# Nanobody mutants against a DUF739 domain-containing protein

The target is a DUF739 domain-containing protein from Eubacteriales.

Target sequence: MIYNYSKLLGRIKEIYGTQEKFAKALGMGRVSLSQRLNCKLEFTQNEINRSIELLGLNTLDIPAYFFQYR

Starting nanobody, numbered sequentially along the chain: EVQLVESGGGVVQPGGSLRLSCAASGFTSSNSFDYWYRQAAGIERELIASIDDSGIKEYVDSVKGRFTISRDNSENTMYLQMNSLRAEDTGLYYCASIPRGRRGGRYFLEMYWGQGTLVTVSS

Here is the predicted structure of the unmutated complex.
Amino acid sequence: MIYNYSKLLGRIKEIYGTQEKFAKALGMGRVSLSQRLNCKLEFTQNEINRSIELLGLNTLDIPAYFFQYR
Amino acid sequence: EVQLVESGGGVVQPGGSLRLSCAASGFTSSNSFDYWYRQAAGIERELIASIDDSGIKEYVDSVKGRFTISRDNSENTMYLQMNSLRAEDTGLYYCASIPRGRRGGRYFLEMYWGQGTLVTVSS
Repeated sequence: MIYNYSKLLGRIKEIYGTQEKFAKALGMGRVSLSQRLNCKLEFTQNEINRSIELLGLNTLDIPAYFFQYR
Repeated sequence: EVQLVESGGGVVQPGGSLRLSCAASGFTSSNSFDYWYRQAAGIERELIASIDDSGIKEYVDSVKGRFTISRDNSENTMYLQMNSLRAEDTGLYYCASIPRGRRGGRYFLEMYWGQGTLVTVSS
């Protein structure tokens, strides 16, 4: 699956400024996060749950941020 | 194969109630993110309610206090209890799910949709 992460990338920049800072908050390496954002790996359910907590989002936001198709 | 089948739609008077059901097969709904959407004629499908894998529920403001999402893990079915219905609630109601996957939380996630059930609120 190839998802459109534009909304997620914008929110990461808004809240954390950089992907590196967000990856650190997730407990993940920068490369690992990049692989997910470039659709080389998929986010797990636990990673999505942690992401919405860190970004000040909730379950209603998950489809728009993680499951938009290009 | 993953399937979601809605039921319970119908015609109801303003102020009335309906309970929609969404029967799931091919995955365990207790480990999924589950959603109800609705679509009125000429409008994009809108998300109205969610229940997460821990059972935490969220609602948009237009239905908060009137609609309740719930899940029965023993029946692999989720519900939308709709109370105090208004004409603006008329539309096609869809359930949707993001299952955890059959092999745990490290598999690919996809969003699956039901076919929809019609709710008409009219005098």

Every structure and binding outcome here comes from prediction, not measurement.

## 1. F33N+Y35L

With F33N+Y35L, the binder is predicted to bind far less readily. In the parent's CDR1, F33 rests against target Q45, N49 and I62, while Y35 hydrogen-bonds to the backbone of target T59 and lies against T59 and P63. The mutant cannot be placed reliably. Losing both rings probably removes much buried surface, though their shares cannot be separated. The starting design remains the parent.

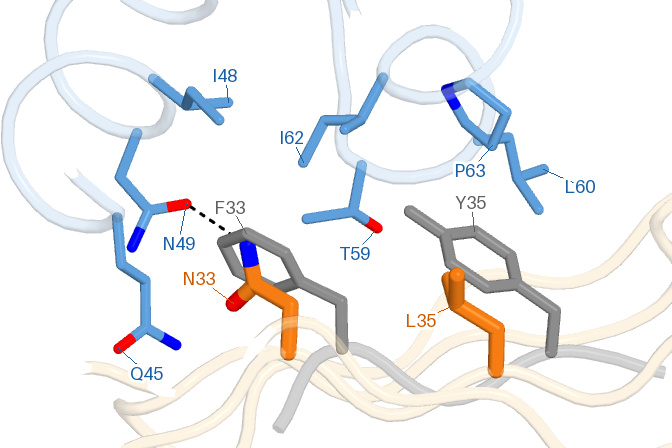
F33N+Y35L, with old side chains in gray, new ones in orange and target residues, including Q45, N49, T59 and P63, in blue. In every panel, a dashed line is a polar contact in that particular model; the text follows the consensus of the predictions, so the two can differ.

## 2. Y35H+S50E

Status of Y35H+S50E: predicted affinity is greatly diminished versus the parent. Binder Y35 and CDR2 residue S50 both meet target T59 in the parent, but the mutant has no dependable pose. Histidine may fall short of the backbone that tyrosine reaches, and glutamate may force bulk and charge into a small space. Neither change is kept.

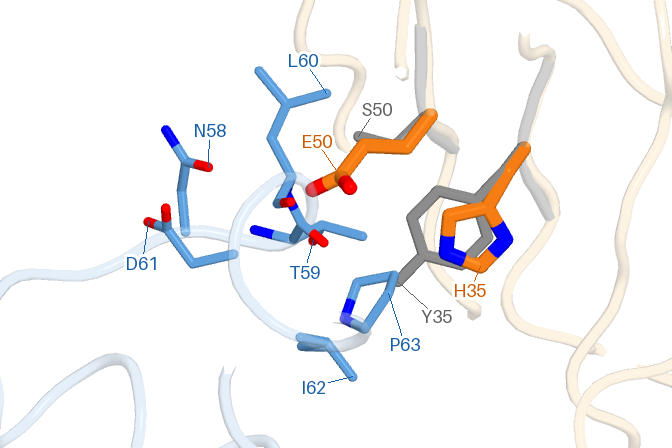
Y35H+S50E overlaid on the parent's pose, with target residues N58 through P63.

## 3. S32P+S54G

The predicted call on S32P+S54G is that it greatly enhances binding. In CDR1, P32 settles against target Q45, which serine only grazed. CDR2 position 54 has no lasting contact before or after. Elsewhere, binder S50 gains a hydrogen bond to target T59, binder F33 reaches the same threonine, and framework L47 meets target P63. Binder N31 loses its backbone hydrogen bond to target Q45, and binder Y35 and D52 lose their packing against target T59.

Proline may stiffen one loop while glycine eases a turn in the other, but neither can be credited alone. This mutant becomes the parent.

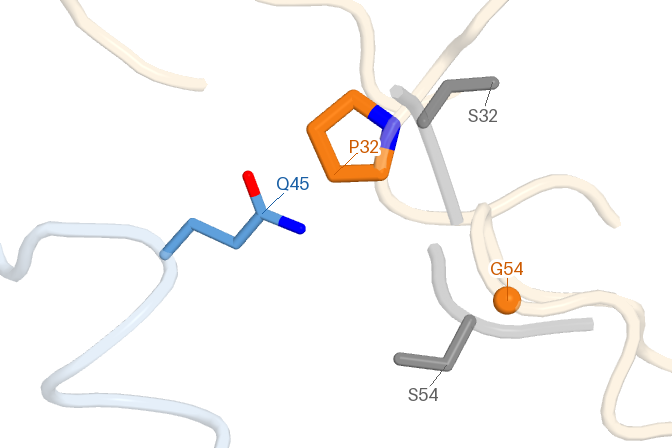
S32P+S54G, shown with target Q45.

## 4. S30P+F33W

Re: S30P+F33W, the binder is predicted to hold the target more tightly. CDR1 position 30 makes no steady contact as either residue. The parent's F33 lies against target Q45, I48, N49, T59 and I62. W33 covers the same patch, with a hydrogen bond to N49 replacing simple packing. An indole offers a broad nonpolar face and an NH donor, which plausibly suits this mixed surface, although P30 may also contribute through loop shape. Both changes pass into the new parent.

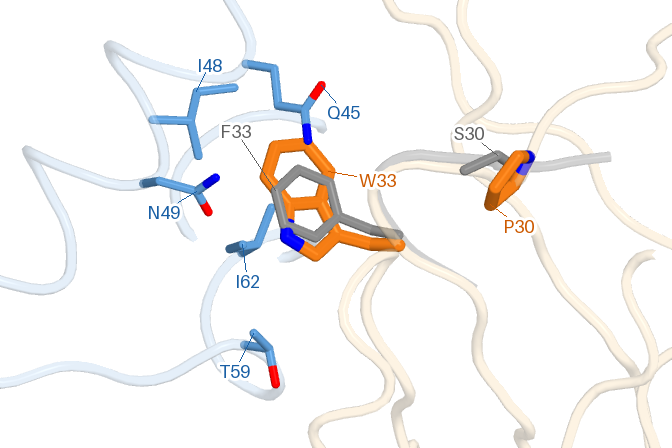
S30P+F33W, with target Q45, I48, N49, T59 and I62.

## 5. Y35V+S50T

In the Y35V+S50T mutant, predicted recognition of the target is poorer than in the parent. V35 loses tyrosine's hold on target T59 and P63. Binder T50 preserves the hydrogen bond to target T59 and adds packing against T59 and L60. Binder M111 gains target F67, while binder E58 leaves target N58. Valine's short reach seems the likelier cost, and the parent stays.

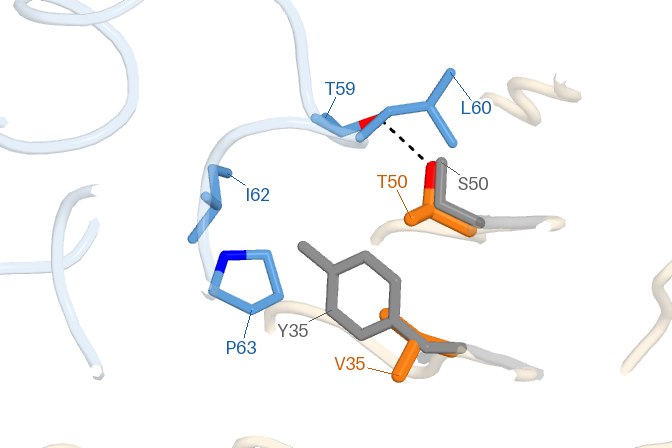
Y35V+S50T, with target T59, L60, I62 and P63.

## 6. W33S+R103S

Given W33S+R103S, the binder is expected to engage the target far less readily. The parent's W33 spans a broad patch, whereas R103 in CDR3 only brushes target M1. The mutant's placement is too uncertain to read contacts from, but exchanging the indole for a small polar side chain probably leaves that patch uncovered. Both changes are dropped.

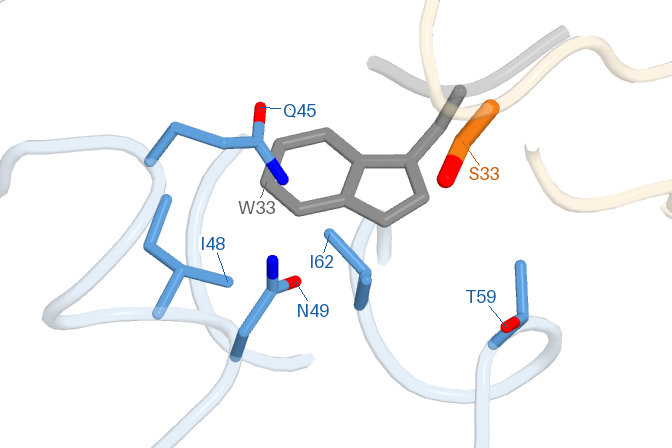
W33S, with target Q45, I48, N49, T59 and I62.

## 7. P32Q+Y35W

Status of P32Q+Y35W: computed affinity is diminished versus the parent. Q32 still lies against target Q45. W35 retains the hydrogen bond to the target T59 backbone and the contact with P63, but its other packing moves from T59 to I62. Binder W33 also comes off target T59 and rests against N49. The larger ring may disturb the fit, or losing proline may loosen CDR1. The parent is unchanged.

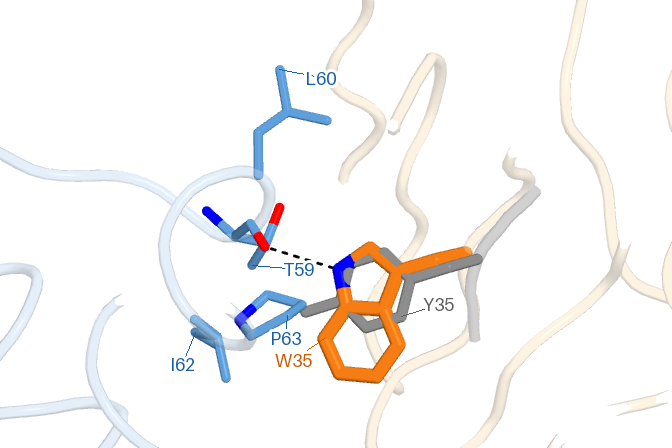
Y35W, with target T59, L60, I62 and P63.

## 8. G54S+R103D

For G54S+R103D, the predicted call is essentially no effect on binding. Position 54 still has no steady contact, and D103 gives up arginine's faint touch on target M1. Binder R106 gains a salt bridge to target E42. Both changed positions appear tolerant, unless their effects cancel. Neither change is carried forward.

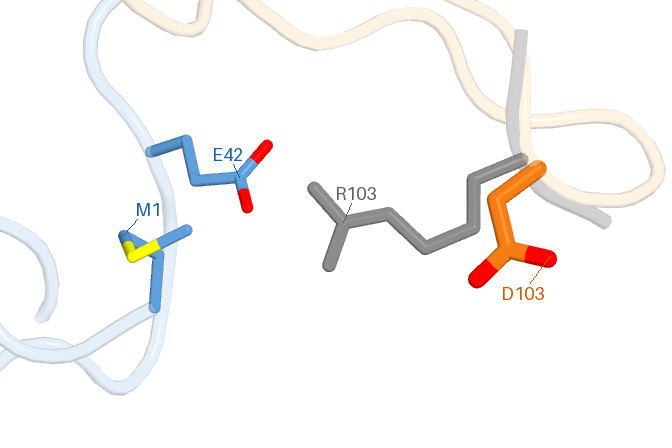
R103D, with target M1 and E42.

## 9. E58D+R103D

Re: E58D+R103D, the modelled binder holds the target more loosely. In CDR2, E58 lies along target N58 and L60. The shorter D58 keeps target L60 and hydrogen-bonds to T59, but loses N58. D103 again makes no steady contact. Since R103D is tolerated in mutant 8, suspicion falls on E58D, where reach may matter more than a new hydrogen bond. The parent stays.

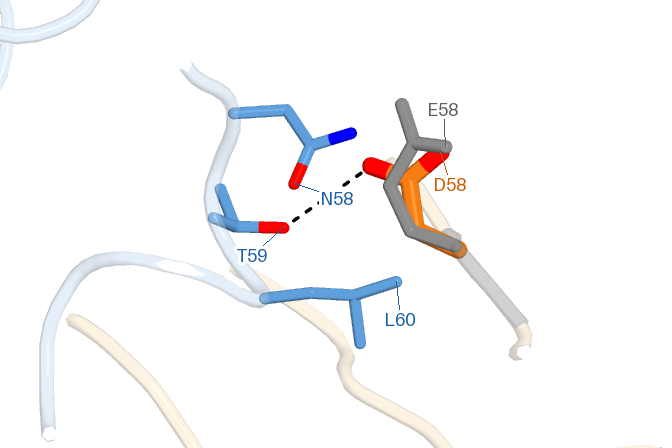
E58D, with target N58, T59 and L60.

## 10. Y35M+R103Y

In the Y35M+R103Y mutant, computed recognition is far poorer than in the parent. M35 still meets target P63 but loses both the packing and the backbone hydrogen bond at T59. Y103 finds no lasting partner. Methionine supplies nonpolar bulk without a ring or a hydrogen-bond donor, which may explain the drop. Neither change is kept.

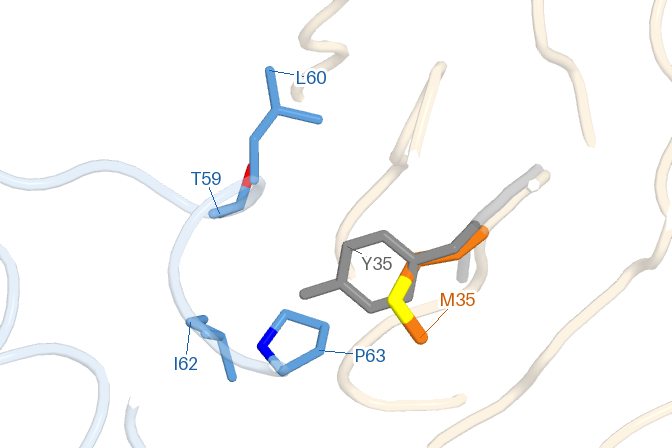
Y35M, with target T59, L60, I62 and P63.

## 11. Y35L+R103Y

Carrying Y35L+R103Y, the binder is predicted to bind less readily. L35 loses target T59 and only skims P63, and Y103 again has no steady contact. Binder R106 forms a salt bridge with target E42, while binder E58 loses target N58.

Only position 35 differs from mutant 10, so leucine is less costly than methionine here despite touching the target less. The salt bridge may compensate in part. Neither residue can supply tyrosine's hydrogen bond, and the parent stands.

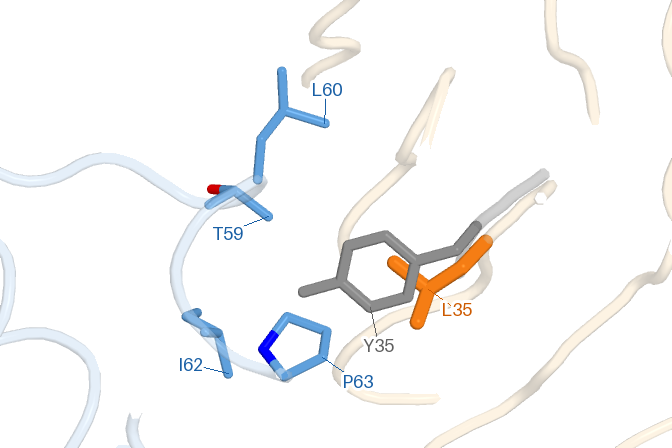
Y35L, with target T59, L60, I62 and P63.

## 12. P32S+E58I

Status of P32S+E58I: predicted affinity is about level with the parent. I58 covers target N58 and L60 as glutamate does, suggesting that this position needs packing more than charge. S32 retreats to a light touch on target Q45. Binder N31 regains its backbone hydrogen bond to that glutamine, while binder D53 loses its own bond to it. Binder W33 shifts its packing from target T59 to N49, binder D52 meets target T59, and binder L47 leaves target P63. These exchanges may balance out. The parent is retained.

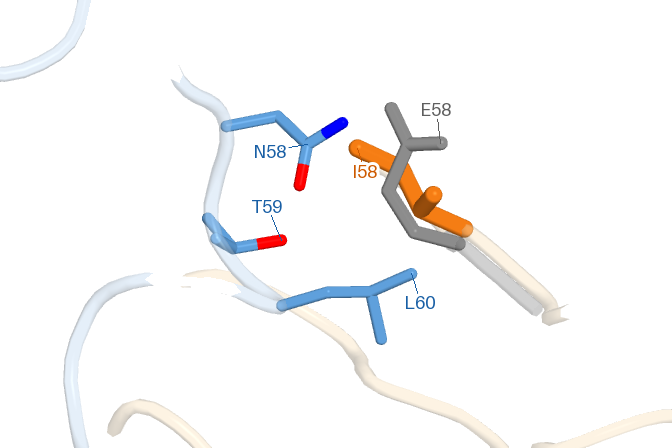
E58I, with target N58, T59 and L60.

## 13. W33S+E110A

The prediction for W33S+E110A is sharply reduced binding. In the parent, CDR3 residue E110 only grazes target Y3, F67 and Y69, while binder W33 is closely engaged. No trustworthy pose emerges for the mutant. W33S gives a similar result with a different partner in mutant 6, which points to the missing indole. Both changes are discarded.

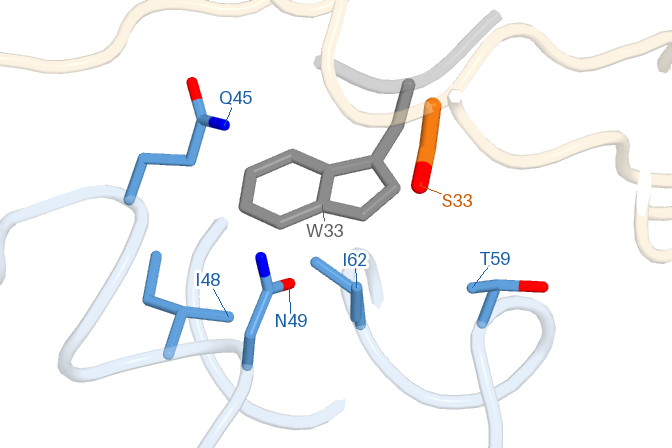
W33S, with target Q45, I48, N49, T59 and I62.

## 14. S50F+E110V

Re: S50F+E110V, binding is predicted to be far looser. F50 presses against target T59 and L60 but cannot make serine's hydrogen bond to T59. V110 stays peripheral, brushing target M1 and Y3. Binder W33 loses target T59, and binder E58 loses target N58. New contacts from binder W33 and M111 to target F67, and from binder F108 to target E42, do not compensate. The phenyl ring may crowd its neighbours, though E110V could share the cost. The parent stays.

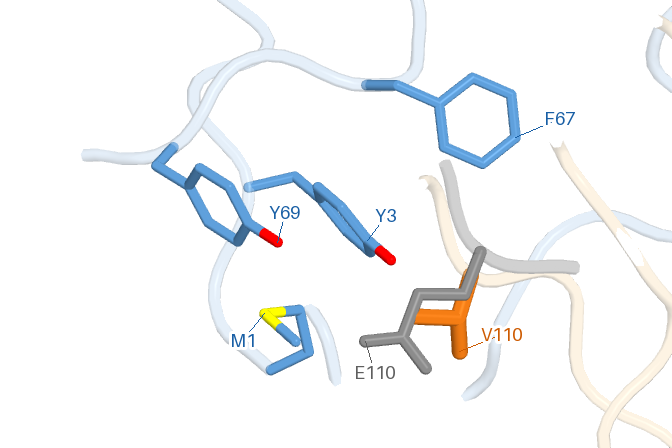
E110V, with target M1, Y3, F67 and Y69.

## 15. R100S+L109W

In the R100S+L109W mutant, modelled recognition is poorer than in the parent. Both changes lie in CDR3. S100 loses arginine's hydrogen bond to target Q45. W109 keeps leucine's contacts with target Q45 and F67, adds T44, and hydrogen-bonds to the target F43 backbone and, through its own backbone, to target Y3. Binder W33 gains packing against target N49 and F67, binder R106 pairs with target E42, and binder L47 loses target P63.

The interface looks richer, so the contacts do not readily explain the decline. Neither change is kept.

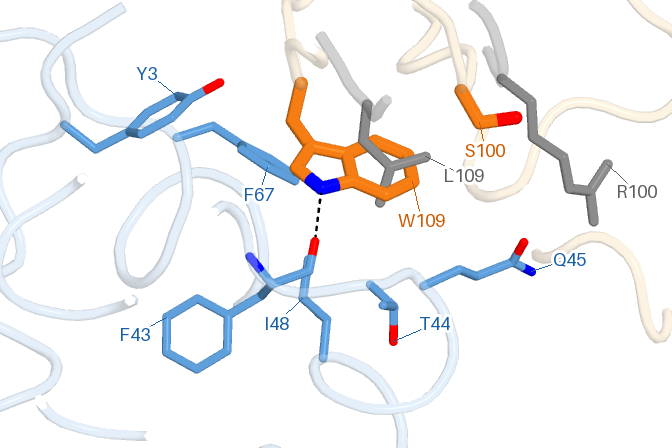
R100S+L109W, with target Y3, F43, T44, Q45, I48 and F67.

## 16. Y35Q+D52S

With Y35Q+D52S, the binder is expected to bind less readily. Q35 loses the hydrogen bond and packing at target T59 and hardly reaches P63. CDR2 position 52 has no steady contact in either form, and binder M111 gains target F67. Glutamine can donate a hydrogen bond, but apparently lacks the reach or rigidity to place it here. The parent is unchanged.

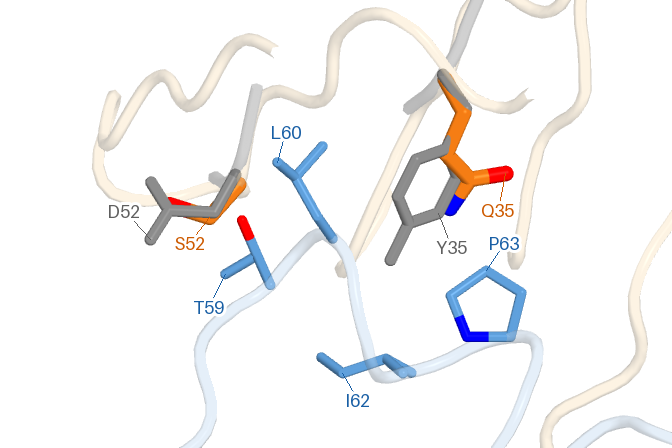
Y35Q+D52S, with target T59, L60, I62 and P63.

## 17. D52N+R100M

Status of D52N+R100M: the parent's computed affinity is roughly retained. N52 lightly touches target T59, and M100 replaces the hydrogen bond to target Q45 with a glancing contact. That bond therefore seems dispensable here, so its loss alone is a doubtful explanation for mutant 15. The changes are not carried forward.

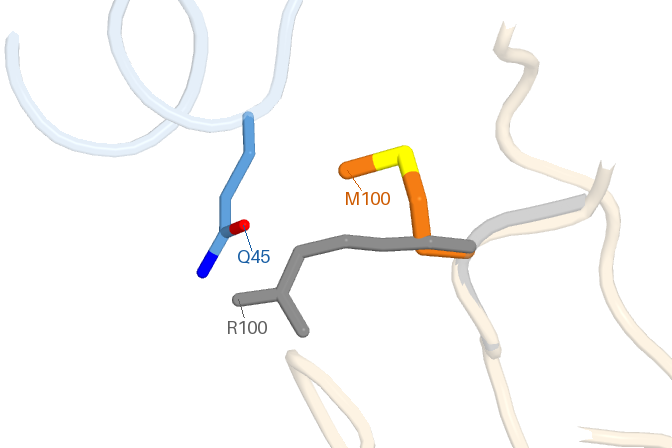
R100M, shown with target Q45.

## 18. W33T+L109S

The predicted call on W33T+L109S is greatly reduced binding. T33 hydrogen-bonds to target Q45 and touches T59, but leaves I48, N49 and I62. S109 meets target T44 and bonds to the Q45 backbone, giving up leucine's contact with F67. Binder D53 and R100 both lose their hydrogen bonds to target Q45. Small polar side chains appear to be poor substitutes for the lost nonpolar coverage, even when they find partners. The parent stands.

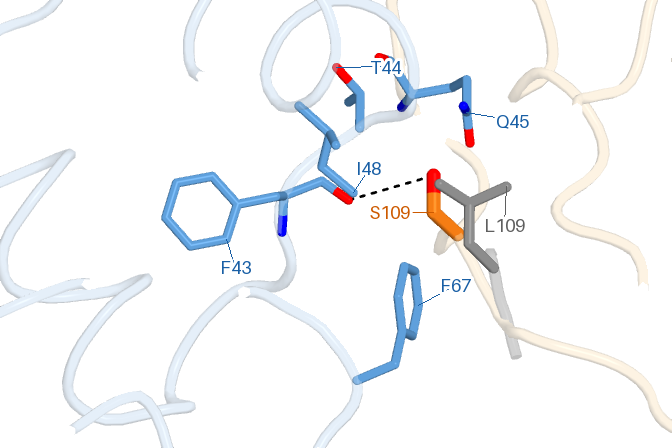
L109S, with target F43, T44, Q45, I48 and F67.

## 19. E58G+R103W

Re: E58G+R103W, the binder is predicted to hold the target more loosely. G58 loses target N58 and only skims L60, while W103 makes no lasting contact. As with aspartate, a shorter residue at position 58 probably covers too little of the target, although R103W is not tested alone. Neither change is kept.

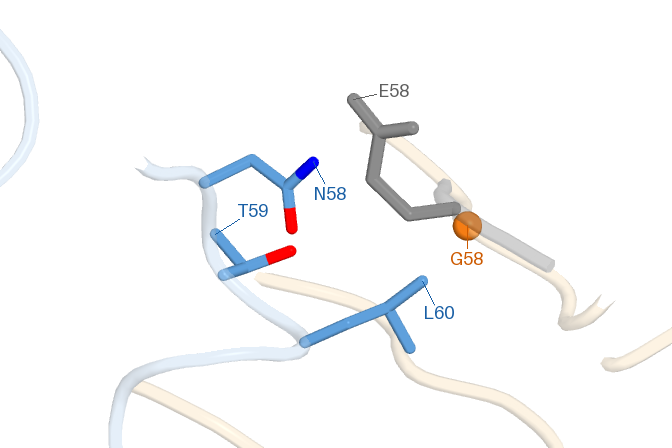
E58G, with target N58, T59 and L60.

## The resulting design

The best design is mutant 4, which carries S30P+S32P+F33W+S54G and is predicted to bind far better than the starting nanobody. Its interface is modelled with confidence.

Final sequence: EVQLVESGGGVVQPGGSLRLSCAASGFTSPNPWDYWYRQAAGIERELIASIDDGGIKEYVDSVKGRFTISRDNSENTMYLQMNSLRAEDTGLYYCASIPRGRRGGRYFLEMYWGQGTLVTVSS

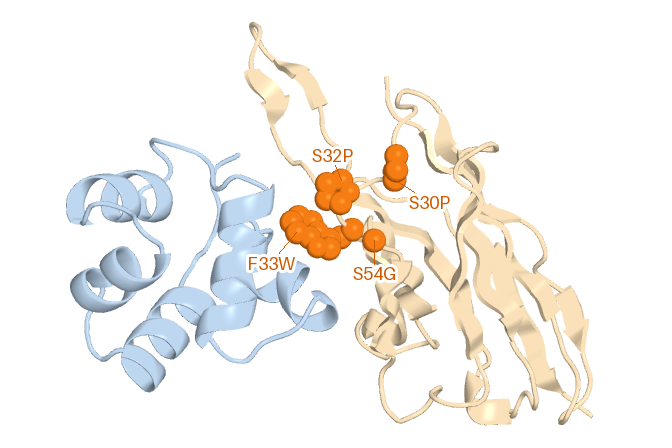
The whole final complex, with the target in pale blue, the binder in pale orange and the side chains that differ from the start as orange spheres.

## What this target wants from a binder

The predictions favor an interface built around aromatic residues in CDR1. Tryptophan at binder position 33 covers target Q45, I48, T59 and I62 and hydrogen-bonds to N49. Tyrosine at binder position 35 reaches the target T59 backbone while resting against P63, and every mutant replacing it fares worse, even with tryptophan. Since all changes come in pairs, these assignments are inferences.

In CDR2, the models favor a small hydroxyl side chain at position 50, beside target T59, and enough bulk at binder position 58 to cover target N58 and L60, whether glutamate or isoleucine. Nonpolar residues complete the modelled interface: binder I98 and L109 meet target F67, and binder L47 and M111 meet target P63. Binder P30, P32 and G54 arrive with the predicted gains and may shape the loops, although P32 and G54 can each revert, alongside another change, at little cost. Binder positions 52, 100 and 103 tolerate some substitution.

The predictions argue against small polar residues at binder position 33, replacement of Y35, bulky or charged residues at 50, and shortening at 58. Neither tryptophan nor serine improves on L109 in the pairs tried. Extra hydrogen bonds or peripheral salt bridges do not restore predicted affinity when the aromatic core is lost.